# Nanobody recognition of a Mameliella Apple domain-containing protein

The target was an Apple domain-containing protein from Mameliella: MKRFSTLAAAALICFSAPAFAEDAPEKCWQSAVSTILSNDNDNHTGYATCLAACEADEACAAWNFRPHSFDSSMAGHCQLLGDVYKTEASDRAFCGKIAR

The starting nanobody, numbered sequentially along its chain, was: EVQLVESGGGLVQPGGSLTLSCAASGFTFSYAFMAWYRQAPGKKRELVAGIYSNGNPFYMDSVKGRFTISRDNAKNSVYLQMNSLRAEDTAVYYCATVLTSGGDVRFVWGQGTLVTVSS

This is the structural model for those sequences.
Amino acid sequence: MKRFSTLAAAALICFSAPAFAEDAPEKCWQSAVSTILSNDNDNHTGYATCLAACEADEACAAWNFRPHSFDSSMAGHCQLLGDVYKTEASDRAFCGKIAR
Amino acid sequence: EVQLVESGGGLVQPGGSLTLSCAASGFTFSYAFMAWYRQAPGKKRELVAGIYSNGNPFYMDSVKGRFTISRDNAKNSVYLQMNSLRAEDTAVYYCATVLTSGGDVRFVWGQGTLVTVSS
């Protein structure tokens, strides 16, 4: 008498839960009213250094980061803004306003 | 209330090693981006290394190859292993995270831990 001990409970319904709340900023792009402080295509391979650059600059109110379209390990586009006209959803970019 | 508490700083000789720890509370740590910053006397605070929630790390050029950032989500902790320390690494080291709410992004800082690299 041999038993099969395969008692795997298959409770799987979820899980690639899109759990990106606090680590992933909103996927968006912001346009300025009048003040674009910088466009940097050379020094940022992720959103974290772009938002850090905004925080370090007292004139910066908001930031946009678009990863490199071909290879996300390469530098993307970090744009720093002095003002925001509007924010639009984007599947290809991250954005935020710095709360001070 | 979000809290970040750094520990592990101290005096170390050039070429030595030190491990910093940061205990986090008051937010969902496993979702958060975590970073180490440092501030040397008379200088602005600067980013040193960061680690995304998926465990992907990055380093500023001045520390690449010498420092290793890691995280332990079970302990709500982030670590900075510092090897081959130099006098230029002397600074107060801060743990940081970024919180978002309604499109706003806010940095949260710990109190800092002092690292002195000196003969």

All structures and binding effects here are model predictions, and experiments might show otherwise.

## CDR1 and its neighbours

Trial 1 combined F27V/Y31R/A32L/S53L. Binder Y31 had rested on target A19, binder A32 and S53 had grazed target D23, and binder F27 had no lasting partner. By the model, the variant was less likely to bind than the start. The pose shifted, with L53 against target D23, R31 only brushing target E22 and D23, and V27 and L32 making no steady contact. Lost aromatic packing may have outweighed any attraction between arginine and the acidic loop, though no mutation was isolated.

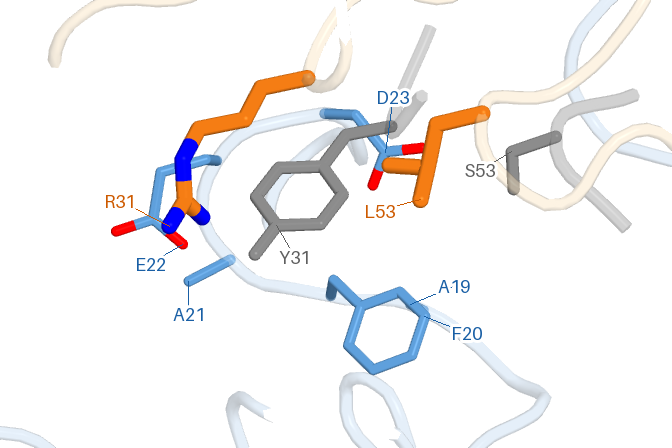
Y31R/S53L near target A19 to D23, with old side chains gray, new ones orange and target residues blue. Throughout, dashed lines are the polar contacts of just the one model drawn; the text counts only contacts that most of the models share.

Trial 2 made T28H, at a threonine with no regular target contact. The model rated it about as likely to bind as the start, which was retained. H28 lay against target F20 in a shifted pose, but this meeting of rings apparently brought no net benefit.

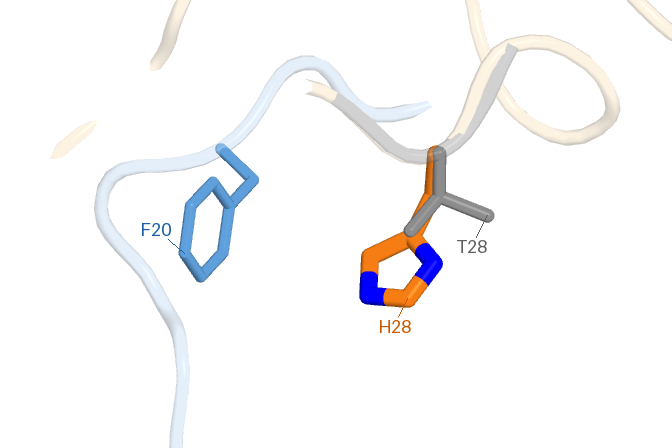
T28H beside target F20, with the old binder laid onto the new pose.

Trial 3, F33R, replaced a ring that sat on target A48. Binding became far less likely by the model, which could not place the nanobody reliably. The small, nonpolar side chain of that helical alanine was probably a poor partner for a flexible, charged arginine.

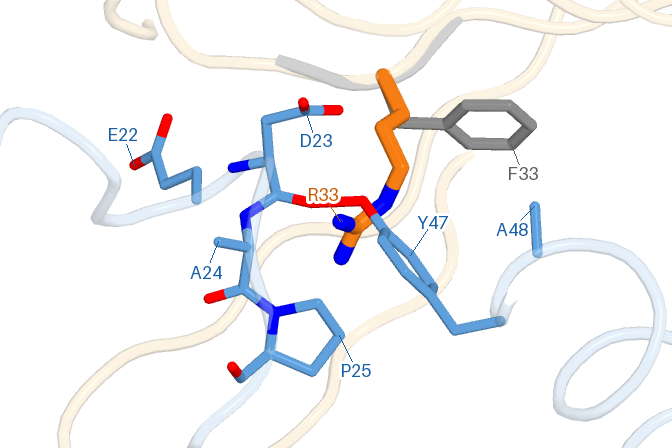
F33R laid onto the earlier pose, near target D23, Y47 and A48.

Trial 4 made F33Y at the same contact with target A48. This variant was more likely to bind, by the model, and became the best design so far. Y33 still covered the alanine, while the pose shifted and binder V105 gained packing against target L51. Tyrosine keeps the flat ring and adds a polar tip, which may have favored a better seating of the nanobody, although no hydrogen bond from the hydroxyl to the target appeared.

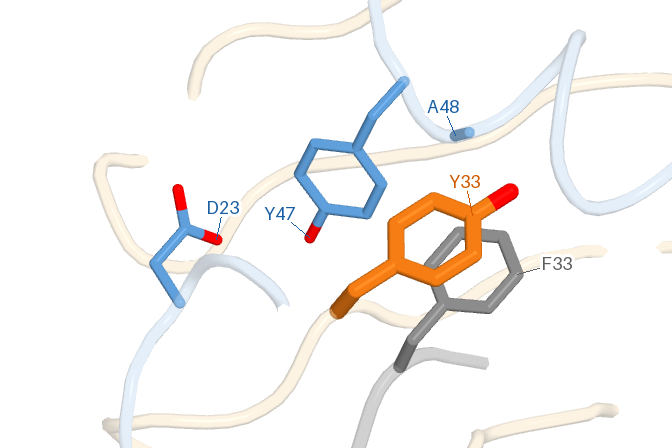
F33Y with target D23, Y47 and A48.

## The aromatic residues around target A48

Trial 5 introduced Y33H/F58T/L99V. Binder Y33 had touched target A48, binder F58 had covered target A48 and T49, and binder L99 had met target F20. The model judged binding far less likely and gave no dependable pose. Each replacement was smaller, so a combined loss of packing surface was a plausible cause.

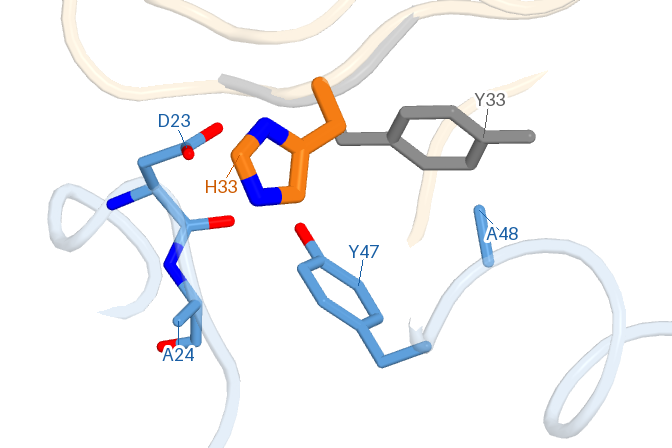
Y33H laid onto the earlier pose, near target D23, A24, Y47 and A48.

Trial 6 made Y52V/S53V/F58Y/D104N. Binder Y52 had packed against target D23, Y47 and A48 and hydrogen-bonded to the A48 backbone, while binder S53 had hydrogen-bonded to target D23. Binder F58 had lain on target A48 and T49, and binder D104 had skimmed target K97 and A99. The variant was predicted to be far less likely to bind, and its placement was uncertain. Valine side chains cannot form hydrogen bonds, which may explain the loss, but the other mutations could also have contributed.

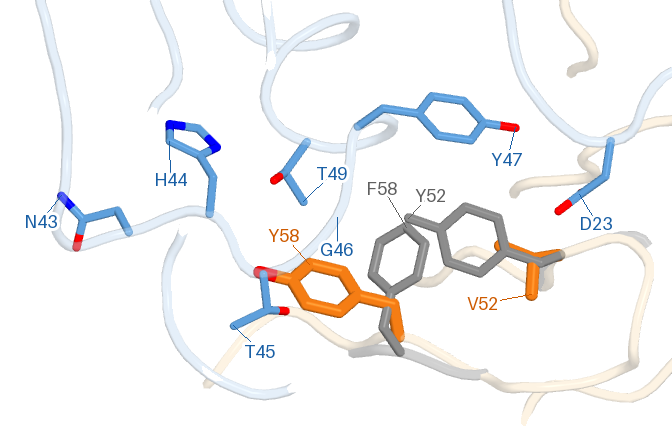
Y52V/F58Y laid onto the earlier pose, with target residues including D23, Y47 and T49.

Trial 7, F27K/Y52M/G103Q, changed the same tyrosine, the unengaged binder F27, and a glycine whose backbone bonded to that of target K97. By the model, binding was far less likely, and no trustworthy pose emerged. Methionine offers neither the ring nor the hydroxyl of tyrosine, making position 52 a reasonable suspect.

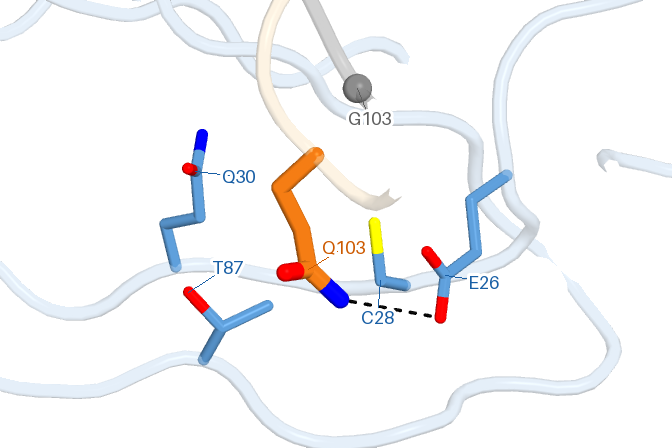
G103Q with target E26, C28, Q30 and T87.

## CDR3 against the target helix

Trial 8 tested F107W, where the phenylalanine had leaned on target L51 and E55. This mutation alone made the design far less likely to bind in the model. The new contacts could not be established, but the larger indole may have fitted poorly against the helix.

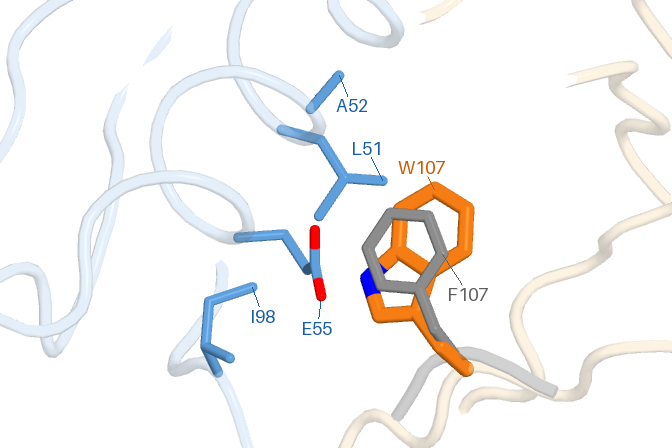
F107W laid onto the earlier pose, near target L51, A52, E55 and I98.

Trial 9 included that mutation in Y31R/V98I/F107W. Binder Y31 had lightly touched target E22 and D23, and binder V98 had shared target L51 with binder F107. The model again found binding far less likely, with no settled pose. The tryptophan could have accounted for this by itself, so little could be inferred about its companions.

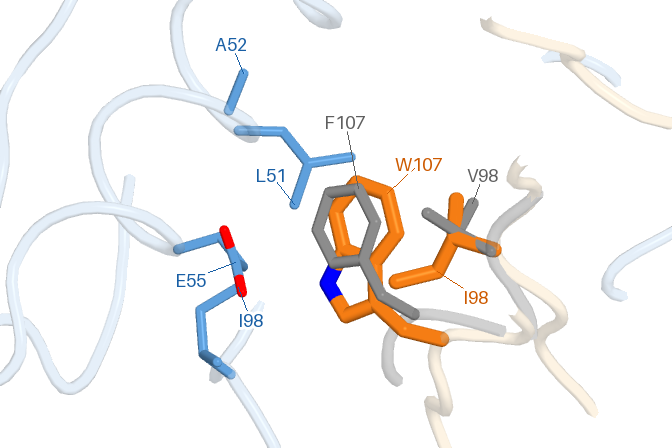
V98I/F107W laid onto the earlier pose, near target L51, A52, E55 and I98.

Trial 10, F107Y, added a hydroxyl to the ring facing target L51 and E55. The variant was far less likely to bind, by the model. Y107 kept both partners, but the pose moved and binder V98 lost its hold on target L51. In this sequence background, accommodating the hydroxyl seemed to disturb neighbouring packing.

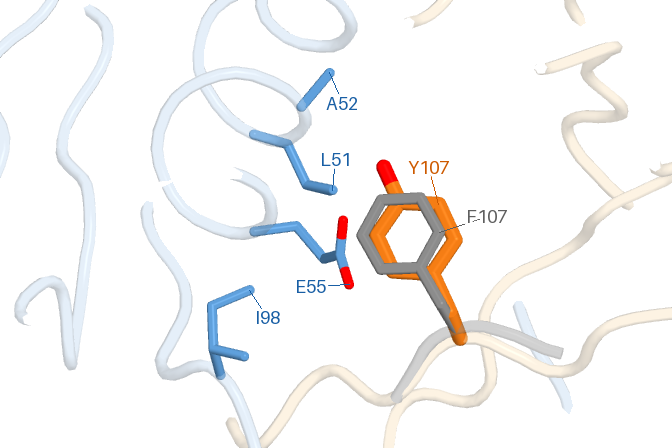
F107Y with target L51, A52, E55 and I98.

## CDR3 along the target strand

Trial 11 combined Y31S/F58G/D104K/V105S. Binder Y31 had grazed target E22 and D23, and binder F58 had covered target A48 and T49. Binder D104 had brushed target K97 and A99, while binder V105 had bonded to their backbones and packed against target L51. The prediction was that binding was far less likely, and no reliable complex resulted. Removing the ring and the valine probably cost nonpolar contact, and the new lysine may have been repelled by target K97.

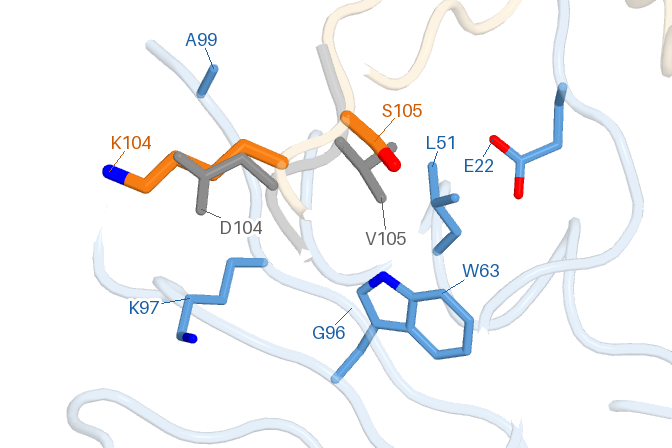
D104K/V105S with target residues including L51, W63, K97 and A99.

Trial 12 made L99W/T100M/G103D/D104E. Binder L99 had rested on target F20, which binder T100 scarcely reached. Binder G103 had paired with the backbone of target K97, and binder D104 had only marginal contact with target K97 and A99. The model rated the variant more likely to bind, and these mutations joined F33Y in the best design so far.

W99 stayed on target F20, M100 reached target P25 and Y47, and E104 packed against target A99. D103 kept the backbone bond, packed on target K97 and formed a salt bridge with it, and hydrogen-bonded to target T87. Charge pairing at the strand and the longer nonpolar reach of methionine both offered plausible gains, but their shares could not be separated.

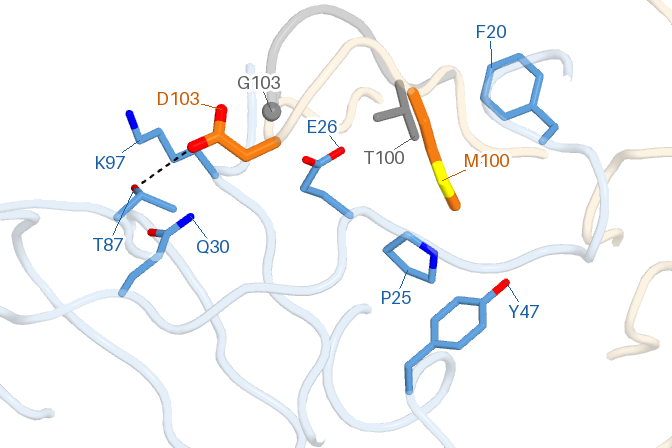
T100M/G103D with target residues including P25, Y47, T87 and K97.

Trial 13, Y31G/F58Y/R106M, altered side chains that had packed against target A21, target A48 and T49, and target A99, respectively. By the model, the variant was far less likely to bind, and its contacts were unresolved. Glycine may have loosened CDR1 as well as removing a contact. F58Y had also featured in trial 6, but was never tested alone.

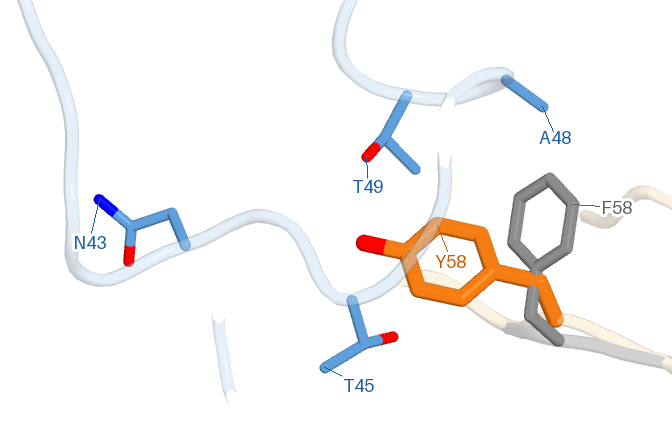
F58Y laid onto the earlier pose, near target N43, T45, A48 and T49.

Trial 14 introduced W99L/E104L/F107Y. Binder W99 had touched target F20, binder E104 target A99, and binder F107 target L51 and E55. Binding was more likely by the model, and this became the best design so far. The restored L99 met target F20 and A21, L104 lay against target K97 and A99, and Y107 kept the helix contacts.

Leucine at 104 may have suited the hydrocarbon stem of the target's lysine. F107Y had been strongly unfavorable alone in trial 10, so the remodelled CDR3 perhaps accommodated the hydroxyl, or the other mutations outweighed its cost.

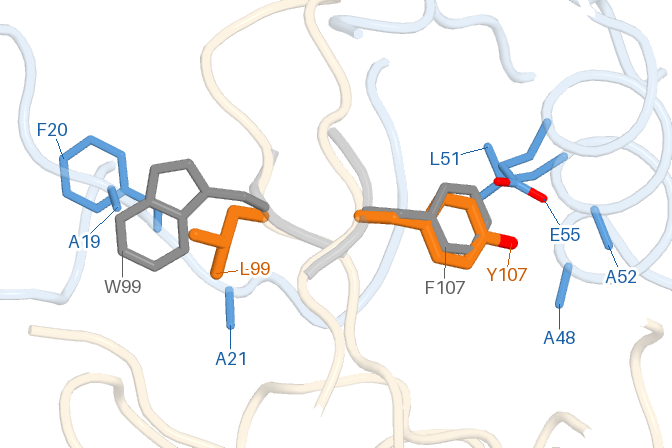
W99L/F107Y near target F20, A21, L51 and E55, with the old binder laid onto the new pose.

## Contacts across the three CDRs

Trial 15 made Y52I/D103H/Y107N. Binder Y52 had engaged target Y47 and A48, binder D103 target T87 and K97, and binder Y107 target L51 and E55. The model found the variant far less likely to bind and could not position it with confidence. Losing aromatic surface along the helix together with the acidic partner of target K97 probably weakened several regions at once.

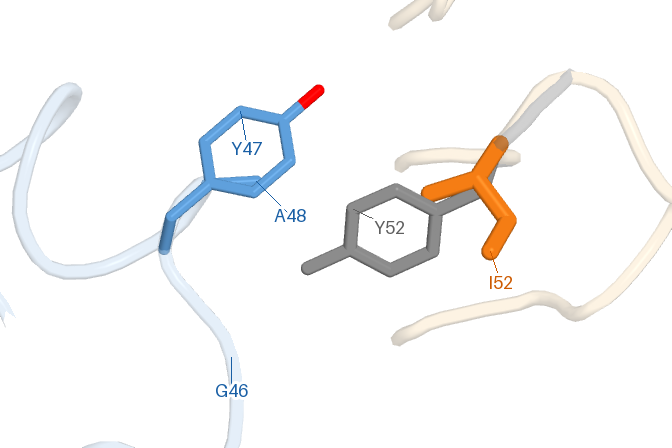
Y52I laid onto the earlier pose, near target G46, Y47 and A48.

Trial 16 combined F27N/Y52V/S101M/V105A. Binder F27 by then touched target A21, while binder S101 had no steady partner. Binder Y52 had held target Y47 and A48, and binder V105 had linked target L51 with the backbone of target K97 and A99. This design was far less likely to bind, by the model.

In the shifted pose, V52 hardly reached its partners and lacked the hydrogen bond, N27 and M101 made no lasting contact, and A105 retained the valine's interactions. Binder S30, Y31 and A32 gained contacts with target D23, F20 and Y47, respectively, but binder L47, S53 and M100 lost theirs with target A52, D23 and E22. The pattern suggested that Y52 helped to seat the nanobody, though it was never mutated alone.

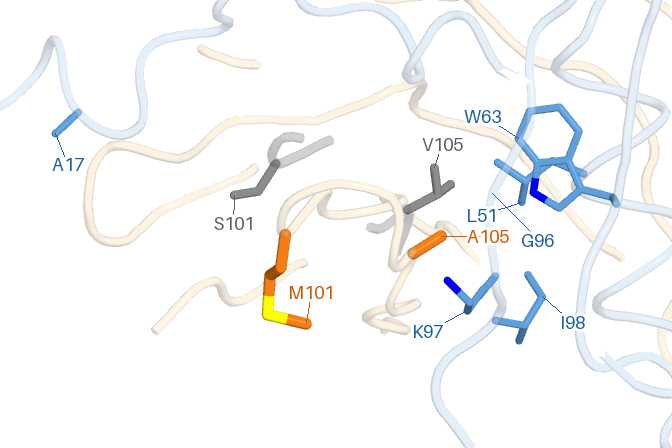
S101M/V105A with target residues including A17, L51, W63 and K97.

Trial 17 tested F27V/T28L/G102N. Binder F27 had packed against target A21, binder T28 had brushed that alanine, and binder G102 had just reached target E26. Binding was predicted to be far less likely, with no clear pose. These modest contacts did not explain so large a loss, although the glycine may have allowed a turn that CDR3 needed.

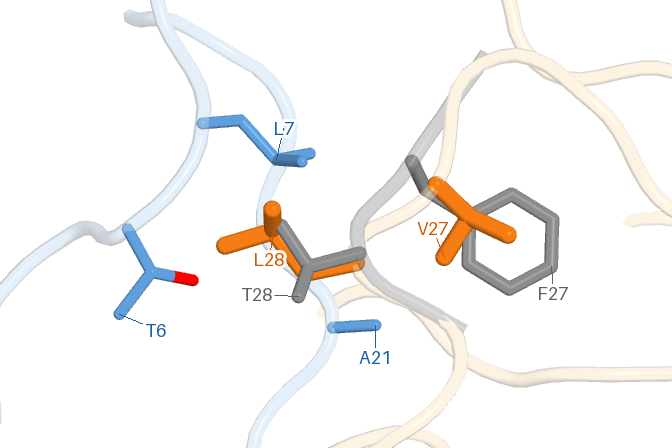
F27V/T28L laid onto the earlier pose, near target T6, L7 and A21.

Trial 18, Y33W, enlarged the ring resting on target A48. By the model, the variant was far less likely to bind, and no convincing placement was found. Since phenylalanine and tyrosine had both been accommodated, tryptophan was probably too bulky for the site.

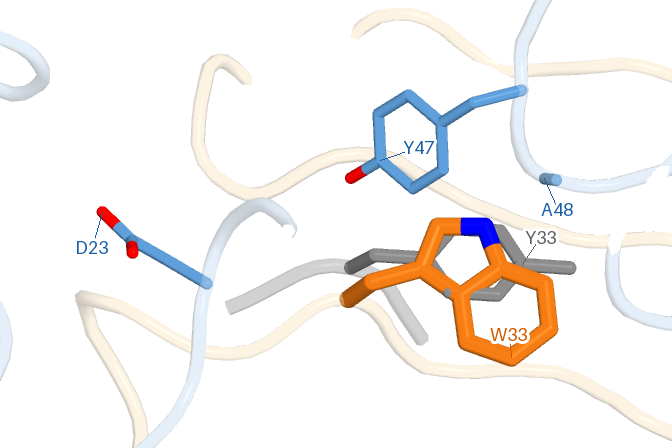
Y33W with target D23, Y47 and A48.

## The interface as a whole

The overall best design came from trial 14 and was far more likely to bind than the start, by the model. It carried F33Y/T100M/G103D/D104L/F107Y.

Its sequence was: EVQLVESGGGLVQPGGSLTLSCAASGFTFSYAYMAWYRQAPGKKRELVAGIYSNGNPFYMDSVKGRFTISRDNAKNSVYLQMNSLRAEDTAVYYCATVLMSGDLVRYVWGQGTLVTVSS

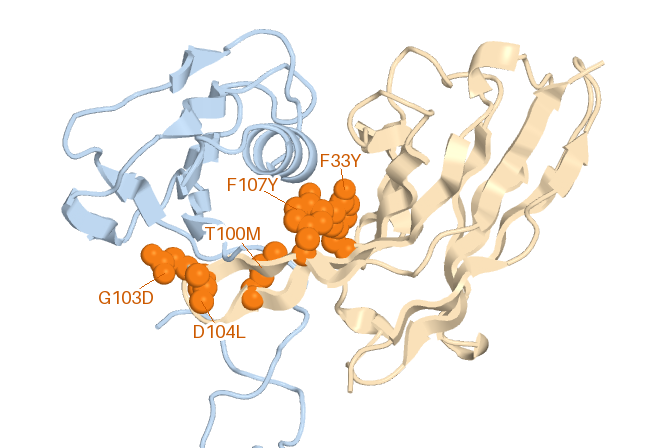
The whole final complex, with the target pale blue, the binder pale orange and side chains differing from the start as orange spheres.

The predictions favored single aromatic rings along the target helix. Binder Y33, Y52 and F58 surrounded target A48, with tyrosine preferred at 33 and Y52 supplying a hydrogen bond. Nonpolar binder V98 and V105 joined the ring at 107 on target L51, and the choice of phenylalanine or tyrosine there had to be judged with the rest of CDR3. The binder's framework residues L47 and W109 extended the helix contact.

At the target strand, the favored design paired the backbone of binder 103 and 105 with target K97 and the adjoining A99, presenting aspartate at 103 and leucine at 104. Against the target loop from F20 to P25, it placed hydrophobic side chains at binder 99 and 100, supported by rings at 27 and 31. Most of these preferences rested on grouped mutations.

The predictions argued most directly against arginine at binder 33 and tryptophan at 33 or 107. With less certainty about the individual causes, they also disfavored every combination that replaced binder Y52 or F58.